Interviewer: The target is 3-hydroxyacyl-CoA dehydrogenase from Microbacterium.

Target sequence: MPDAARRREIARHEQHTERFPSAFEKNPSSESPSPIEVFVGNMVRGVLEVVAGVRDPEQLARWMSEEVYRTLLTRTSLAARARSARRVQVYRVMHEIRSVRLSSPRDGAIEATVVVSGRMRTRAVALRLESIERRWRITALSLL

Starting minibinder: QTFAERAEEFIKLGKNFAMGMVGLLDDIGNPKTRRYLKKNLRDIRKVLREIGDDALFEKIRAAL

The predicted pose of the binder on its target:
């Protein structure tokens, strides 16, 4: 009985795509964030870093549907052009996750709303995660 | 893209707009968050009215 292969570390690392804690009620004031909340926060930071020009979008591709990835590339390209037009340097990007709210509209789907604070402003980010072929992928993404 | 256009996309993601507004309201102590809510208050009102959550709008207005 290989109890070792079920190490929490391996399960955490590997199970982002299969096992999520309950998502029907969400209180961001929990003492520690759940694994799904950590994943969502990391994805939001990653997306904002890509748009800011400090992260390679290919690093996120495996967690996105093709449509979301294509949209991310378009948004990133537009943002890069806007920075170039204003001669704005790419700064170190620092984003603080202020809260993560989750709901499960149906089995196999999670909707997440994230409040994130950056250098200049706070904004809300919405994600939809769907289990596709036993893996969780972002199938919708909107930045408010 | 305007705030109103982004809000339309959020509404398509179910309850995410209202949940986003609750999250921003819970963060009201942050000056950047307060500024963001003030800047977009008219559009926020329109969207919350559209989805039937006038009570949330009044909470936001009262906090500003």
């Amino acid at each position: 009985m290989p109890d070792a292969a079920r190490r929490r570390e391996i399960a955490r690392h590997e199970q982002h795509t299969e096992r999520f804690p309950s998502a029907f009620e969400k209180n961001p004031s929990s003492e520690s964030p759940s694994p799904i909340e950590v994943f969502v926060g990391n994805m939001v930071r990653g997306v904002l870093e890509v748009v800011a020009g400090v992260r390679d979008p290919e690093q996120l591709a495996r967690w996105m549907s093709e449509e979301v990835y294509r949209t991310l590339l378009t948004r990133t390209s537009l943002a890069a052009r806007a920075r170039s037009a204003r001669r704005v340097q790419v700064y170190r990007v620092m984003h603080e996750i202020r809260s993560v709210r989750l709901s499960s509209p149906r089995d196999g789907a999670i909707e997440a709303t994230v409040v994130v604070s950056g250098r200049m402003r706070t904004r809300a980010v919405a994600l939809r995660l769907e289990s596709i072929e036993r893996r969780w992928r972002i199938t919708a993404l909107s930045l408010l | 893209q305007t705030f109103a256009e982004r809000a339309e996309e959020f509404i398509k993601l179910g309850k995410n707009f209202a949940m986003g507004m609750v999250g921003l309201l819970d963060d009201i102590g942050n000056p950047k968050t307060r500024r963001y809510l003030k800047k977009n208050l008219r559009d926020i009102r329109k969207v919350l009215r559209e989805i039937g959550d006038d009570a949330l709008f009044e909470k936001i207005r009262a906090a500003l």

Every structure and binding effect discussed here is computed, not measured.

What happens with L13H, V22A and G23Q in the binder?

Designer: Together they are predicted to weaken binding, so the starting sequence remains the working design. In helix 2, Q23 adds hydrogen bonds to target S99 and the T113 backbone, while position 22 still only grazes target R101. However, loop residue 13 leaves target A126, and binder N16 loses its hydrogen bond to T113. Those losses may outweigh the gains.

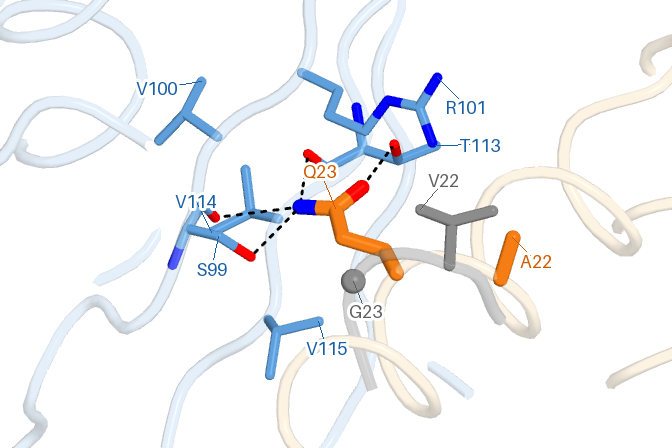
G23Q and V22A near target S99, R101, T113 and V115, with old side chains gray, new ones orange and target residues blue. Here and below, any dashes link polar atoms that lie close in one sampled model; the description keeps to bonds found in a majority of the models.

Interviewer: What about F10M with N16L?

Designer: This candidate is predicted to improve binding and becomes the working design. The binder shifts, and position 10 in helix 1 gives up its broad contact with the target. In helix 2, L16 trades asparagine's hydrogen bond for a seat against target A126, L127, A140, L141 and S142. Leucine suits that largely nonpolar patch and plausibly drives the gain, though neither change is isolated.

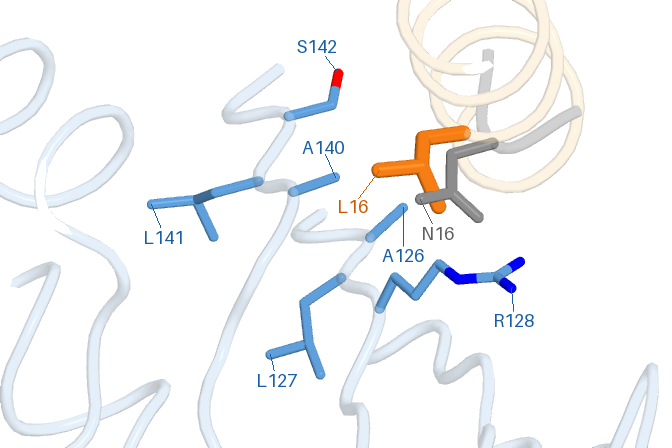
N16L beside target A126, L127 and A140 to S142, with the old binder laid onto the new pose.

Interviewer: And D27E, K32Q and T33S?

Designer: They are predicted to be severely damaging. In the working design, D27 forms a salt bridge with target R98, while K32 and T33 in helix 3 hydrogen-bond to the target's G118 backbone and T122, respectively. The candidate cannot be placed reliably, so I can only infer that these mild-looking changes disturb a precise polar fit.

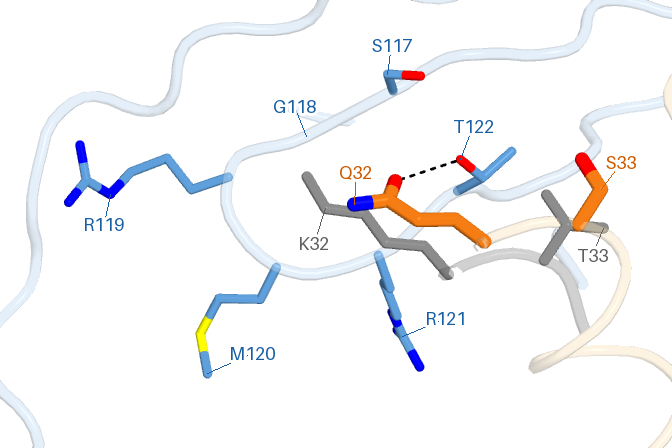
K32Q and T33S alongside target S117 to T122.

Interviewer: How do G23I and Y36A fare?

Designer: The pair is predicted to impair binding greatly, and no dependable arrangement emerges. Binder G23 lies close to target T113 and V115, where a branched isoleucine may be too bulky. Alanine also removes the helix 3 ring that rests against target R121. Either change could contribute.

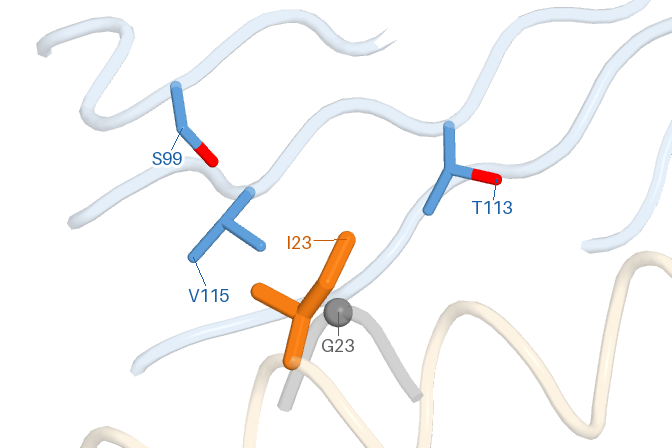
G23I near target S99, T113 and V115.

Interviewer: What do L16Q and K32E do?

Designer: They are predicted to weaken binding sharply. Q16 still meets target A126, L127 and A140 but loses L141 and S142, and its polar amide probably suits that patch poorly. E32 reverses the charge, loses the hydrogen bond to target G118 and retains only slight contact with R121.

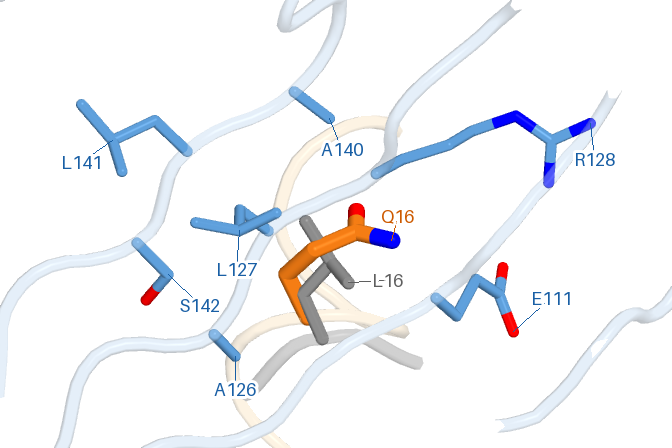
L16Q with target A126 to R128 and A140 to S142.

Interviewer: And K12L, L13V and L16V?

Designer: This combination is predicted to be very damaging. The binder shifts, leaving V13 and V16 without lasting target contacts, while L12 in helix 1 merely brushes target E111 and R128. Binder K32 also loses its hydrogen bond. Valine is nonpolar but shorter than leucine, which suggests that position 16 needs reach as well as hydrophobicity.

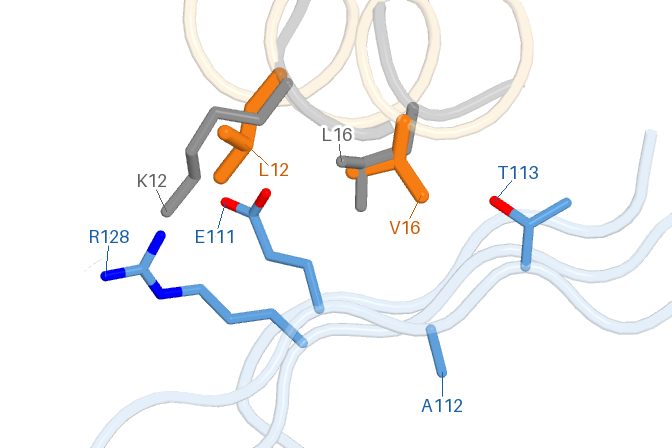
L16V and K12L near target E111 to T113 and R128, with the old binder laid onto the new pose.

Interviewer: What about K15R, L16M and G23A?

Designer: They are predicted to impair binding substantially. In a shifted pose, R15 keeps lysine's salt bridge to target E111 but approaches the like charge of target R128. Flexible M16 misses target L141 and S142. A23 gains contact with target R101, apparently without offsetting the possible repulsion and poorer fit.

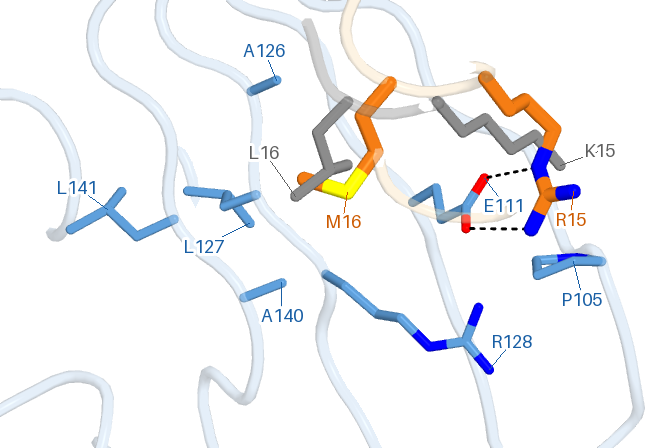
L16M and K15R among target E111, A126, R128 and A140.

Interviewer: How about M19R, T33V and Y36F?

Designer: The set is predicted to be highly damaging, and the binder's placement becomes uncertain. M19 in helix 2 normally lies against target E111, A112 and A126, where a long, charged arginine may fit poorly. V33 lacks threonine's hydroxyl, the likely link to target T122, and F36 loses a hydroxyl too. Their effects cannot be separated.

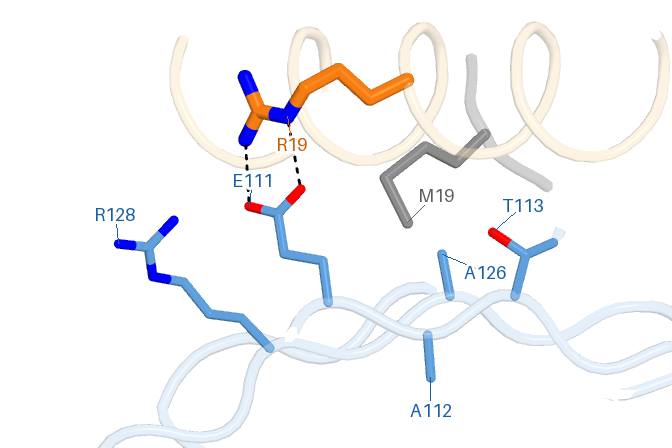
M19R near target E111 to T113, A126 and R128.

Interviewer: What comes of L16Y, G20I and G23V?

Designer: These are predicted to weaken binding greatly. I20 and V23 make fuller contact than the glycines around target T113, and Y16 hydrogen-bonds to target E111. Yet position 16 loses target L127, L141 and S142, and binder M19 loses E111 and A126. The added bulk may keep helix 2 from seating properly.

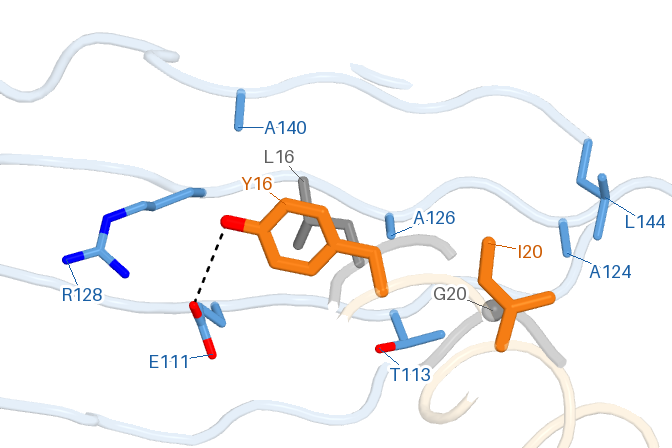
L16Y and G20I with target E111, T113, A124, A126, A140 and L144.

Interviewer: And M10Y, A18R and G23A?

Designer: They are predicted to be advantageous, and all join F10M's partner, N16L, in the working design. Unlike methionine, Y10 engages the target's C-terminus, hydrogen-bonding to the L143 backbone and resting against L144. A23 adds a small methyl against target T113, and binder E9 gains a salt bridge with target R75. R18 has no lasting contact. Reattaching helix 1 may explain the gain, but no single change can take the credit.

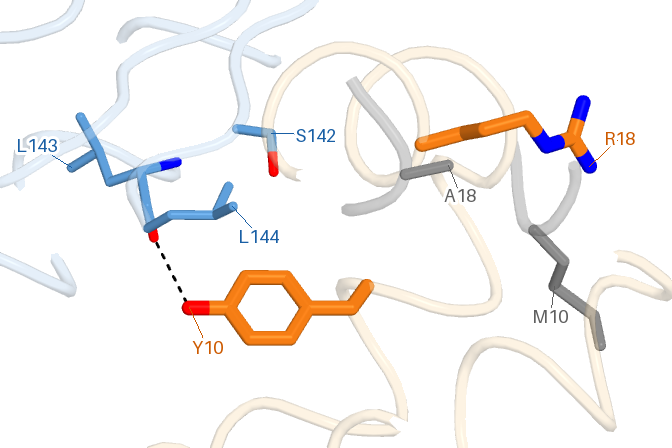
M10Y and A18R with target S142 to L144, the old binder laid onto the new pose.

Interviewer: What do L13Q and G14P bring?

Designer: The pair is predicted to strengthen binding and is carried forward. Loop residue 13 exchanges contact with target S142 for a hydrogen bond to the L141 backbone, and binder M19 regains target A126, although binder R6 loses a hydrogen bond. P14 makes no steady contact, but proline at the start of helix 2 may stiffen the junction and help position Q13.

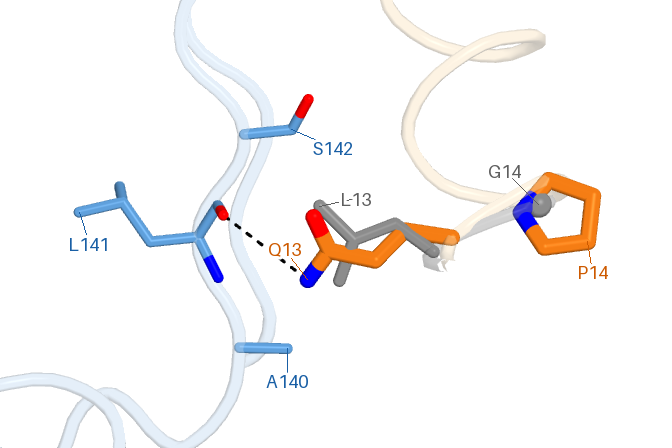
L13Q and G14P beside target A140 to S142.

Interviewer: What about L24F with Y36W?

Designer: They are predicted to be tolerated, with no clear gain, so the working design stays. In helix 2, F24 extends leucine's contact with target A124 to T122, R123 and L144. W36 remains against target R121 but loses tyrosine's hydrogen bond to the L144 backbone. These effects may cancel, or both may be small.

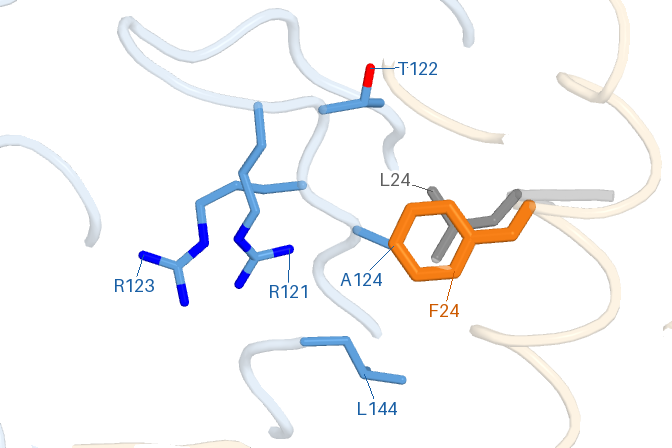
L24F near target R121 to A124 and L144.

Interviewer: And K15Y, F17I and M21R?

Designer: This candidate is predicted to impair binding severely and yields no trustworthy pose. Y15 cannot form lysine's salt bridge with target E111. Binder F17 and M21, both in helix 2, normally lie against target L144, so removing the ring from one and charging the other probably spoils that nonpolar contact.

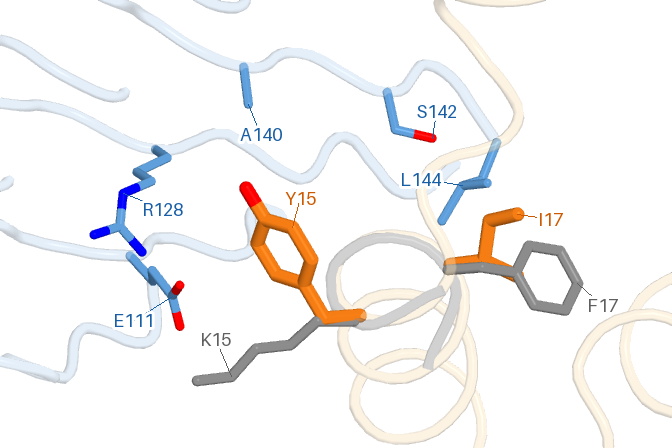
K15Y and F17I with target E111, R128, A140, S142 and L144.

Interviewer: How do E9D and Y36M fare?

Designer: Predicted binding is about unchanged, and neither is kept. The shorter D9 loses the salt bridge to target R75, and M36 gives up tyrosine's contacts, only skimming target T122 and L144. Binder T33 settles against T122. The lost interactions therefore seem dispensable.

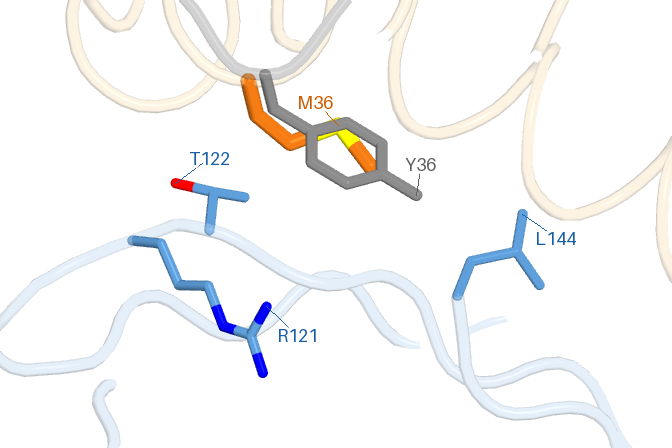
Y36M near target R121, T122 and L144.

Interviewer: What about E9W, K15H and N30Q?

Designer: These are predicted to be tolerated, leaving the working design as it is. W9 replaces the salt bridge with contact along target T71, T74 and R75. H15 holds target E111 through a hydrogen bond instead of a salt bridge. Loop residue Q30 stays against target R98 but loses its bond to T122, and binder Q13 and Y36 lose hydrogen bonds too. Tryptophan's broad surface may compensate.

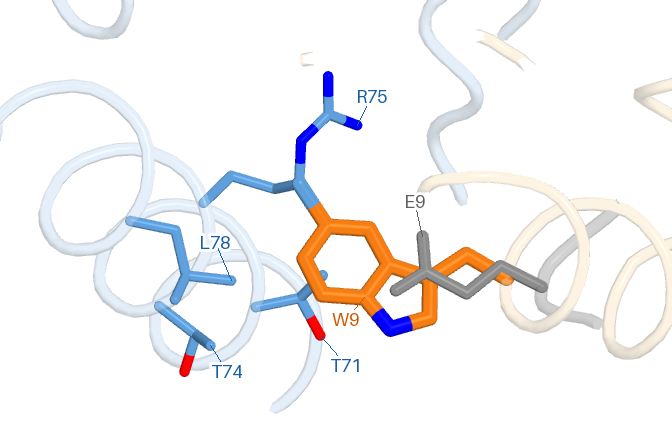
E9W beside target T71, T74, R75 and L78.

Interviewer: And A23D with Y36E?

Designer: The pair is predicted to be roughly neutral and is not adopted. D23 keeps contact with target T113 and forms a salt bridge with R101, while E36 forms one with target R121. However, position 36 loses its hydrogen bond to target L144, and binder M19 loses target A126. Those losses, or the cost of stripping water from charges, may offset the new pairs.

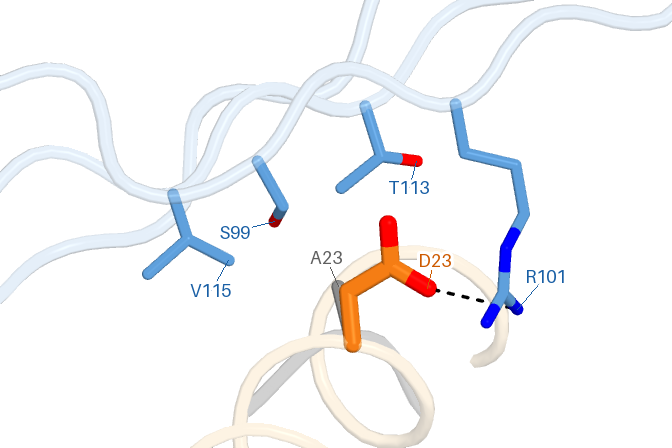
A23D near target S99, R101, T113 and V115.

Interviewer: Which design is best overall?

Designer: The working design carrying F10Y, L13Q, G14P, N16L, A18R and G23A relative to the start. These changes are predicted to improve binding greatly, and the interface is modelled with confidence.

Its sequence: QTFAERAEEYIKQPKLFRMGMVALLDDIGNPKTRRYLKKNLRDIRKVLREIGDDALFEKIRAAL

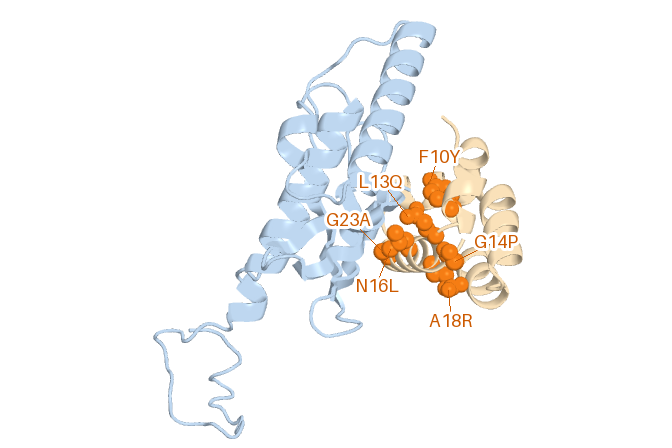
The whole final complex, with the target pale blue, the binder pale orange and side chains that differ from the start as orange spheres.

Interviewer: What does this target want from a binder?

Designer: The predictions favor a helix lying across the target's strands, with leucine at binder position 16 covering target A126, L127 and A140 to S142. Around it, they favor nonpolar M19, F17 and M21, the latter pair against target L144, and compact residues at 20 and 23. Binder Y10 and Q13 supply hydrogen bonds to the target backbone, with P14 starting helix 2.

The favored polar contacts pair binder K15 with target E111, D26 with R101 and D27 with R98, and link binder K32 and T33 to target G118 and T122. Binder positions 9 and 36 accept varied side chains, and extra aromatic contact or salt bridges bring no clear predicted gain.

The predictions argue against replacing L16, crowding positions 20 and 23, putting arginine at 19 or 21, or altering D27, K32 and T33 together. Because the changes come in groups, each preference for a single position remains an inference.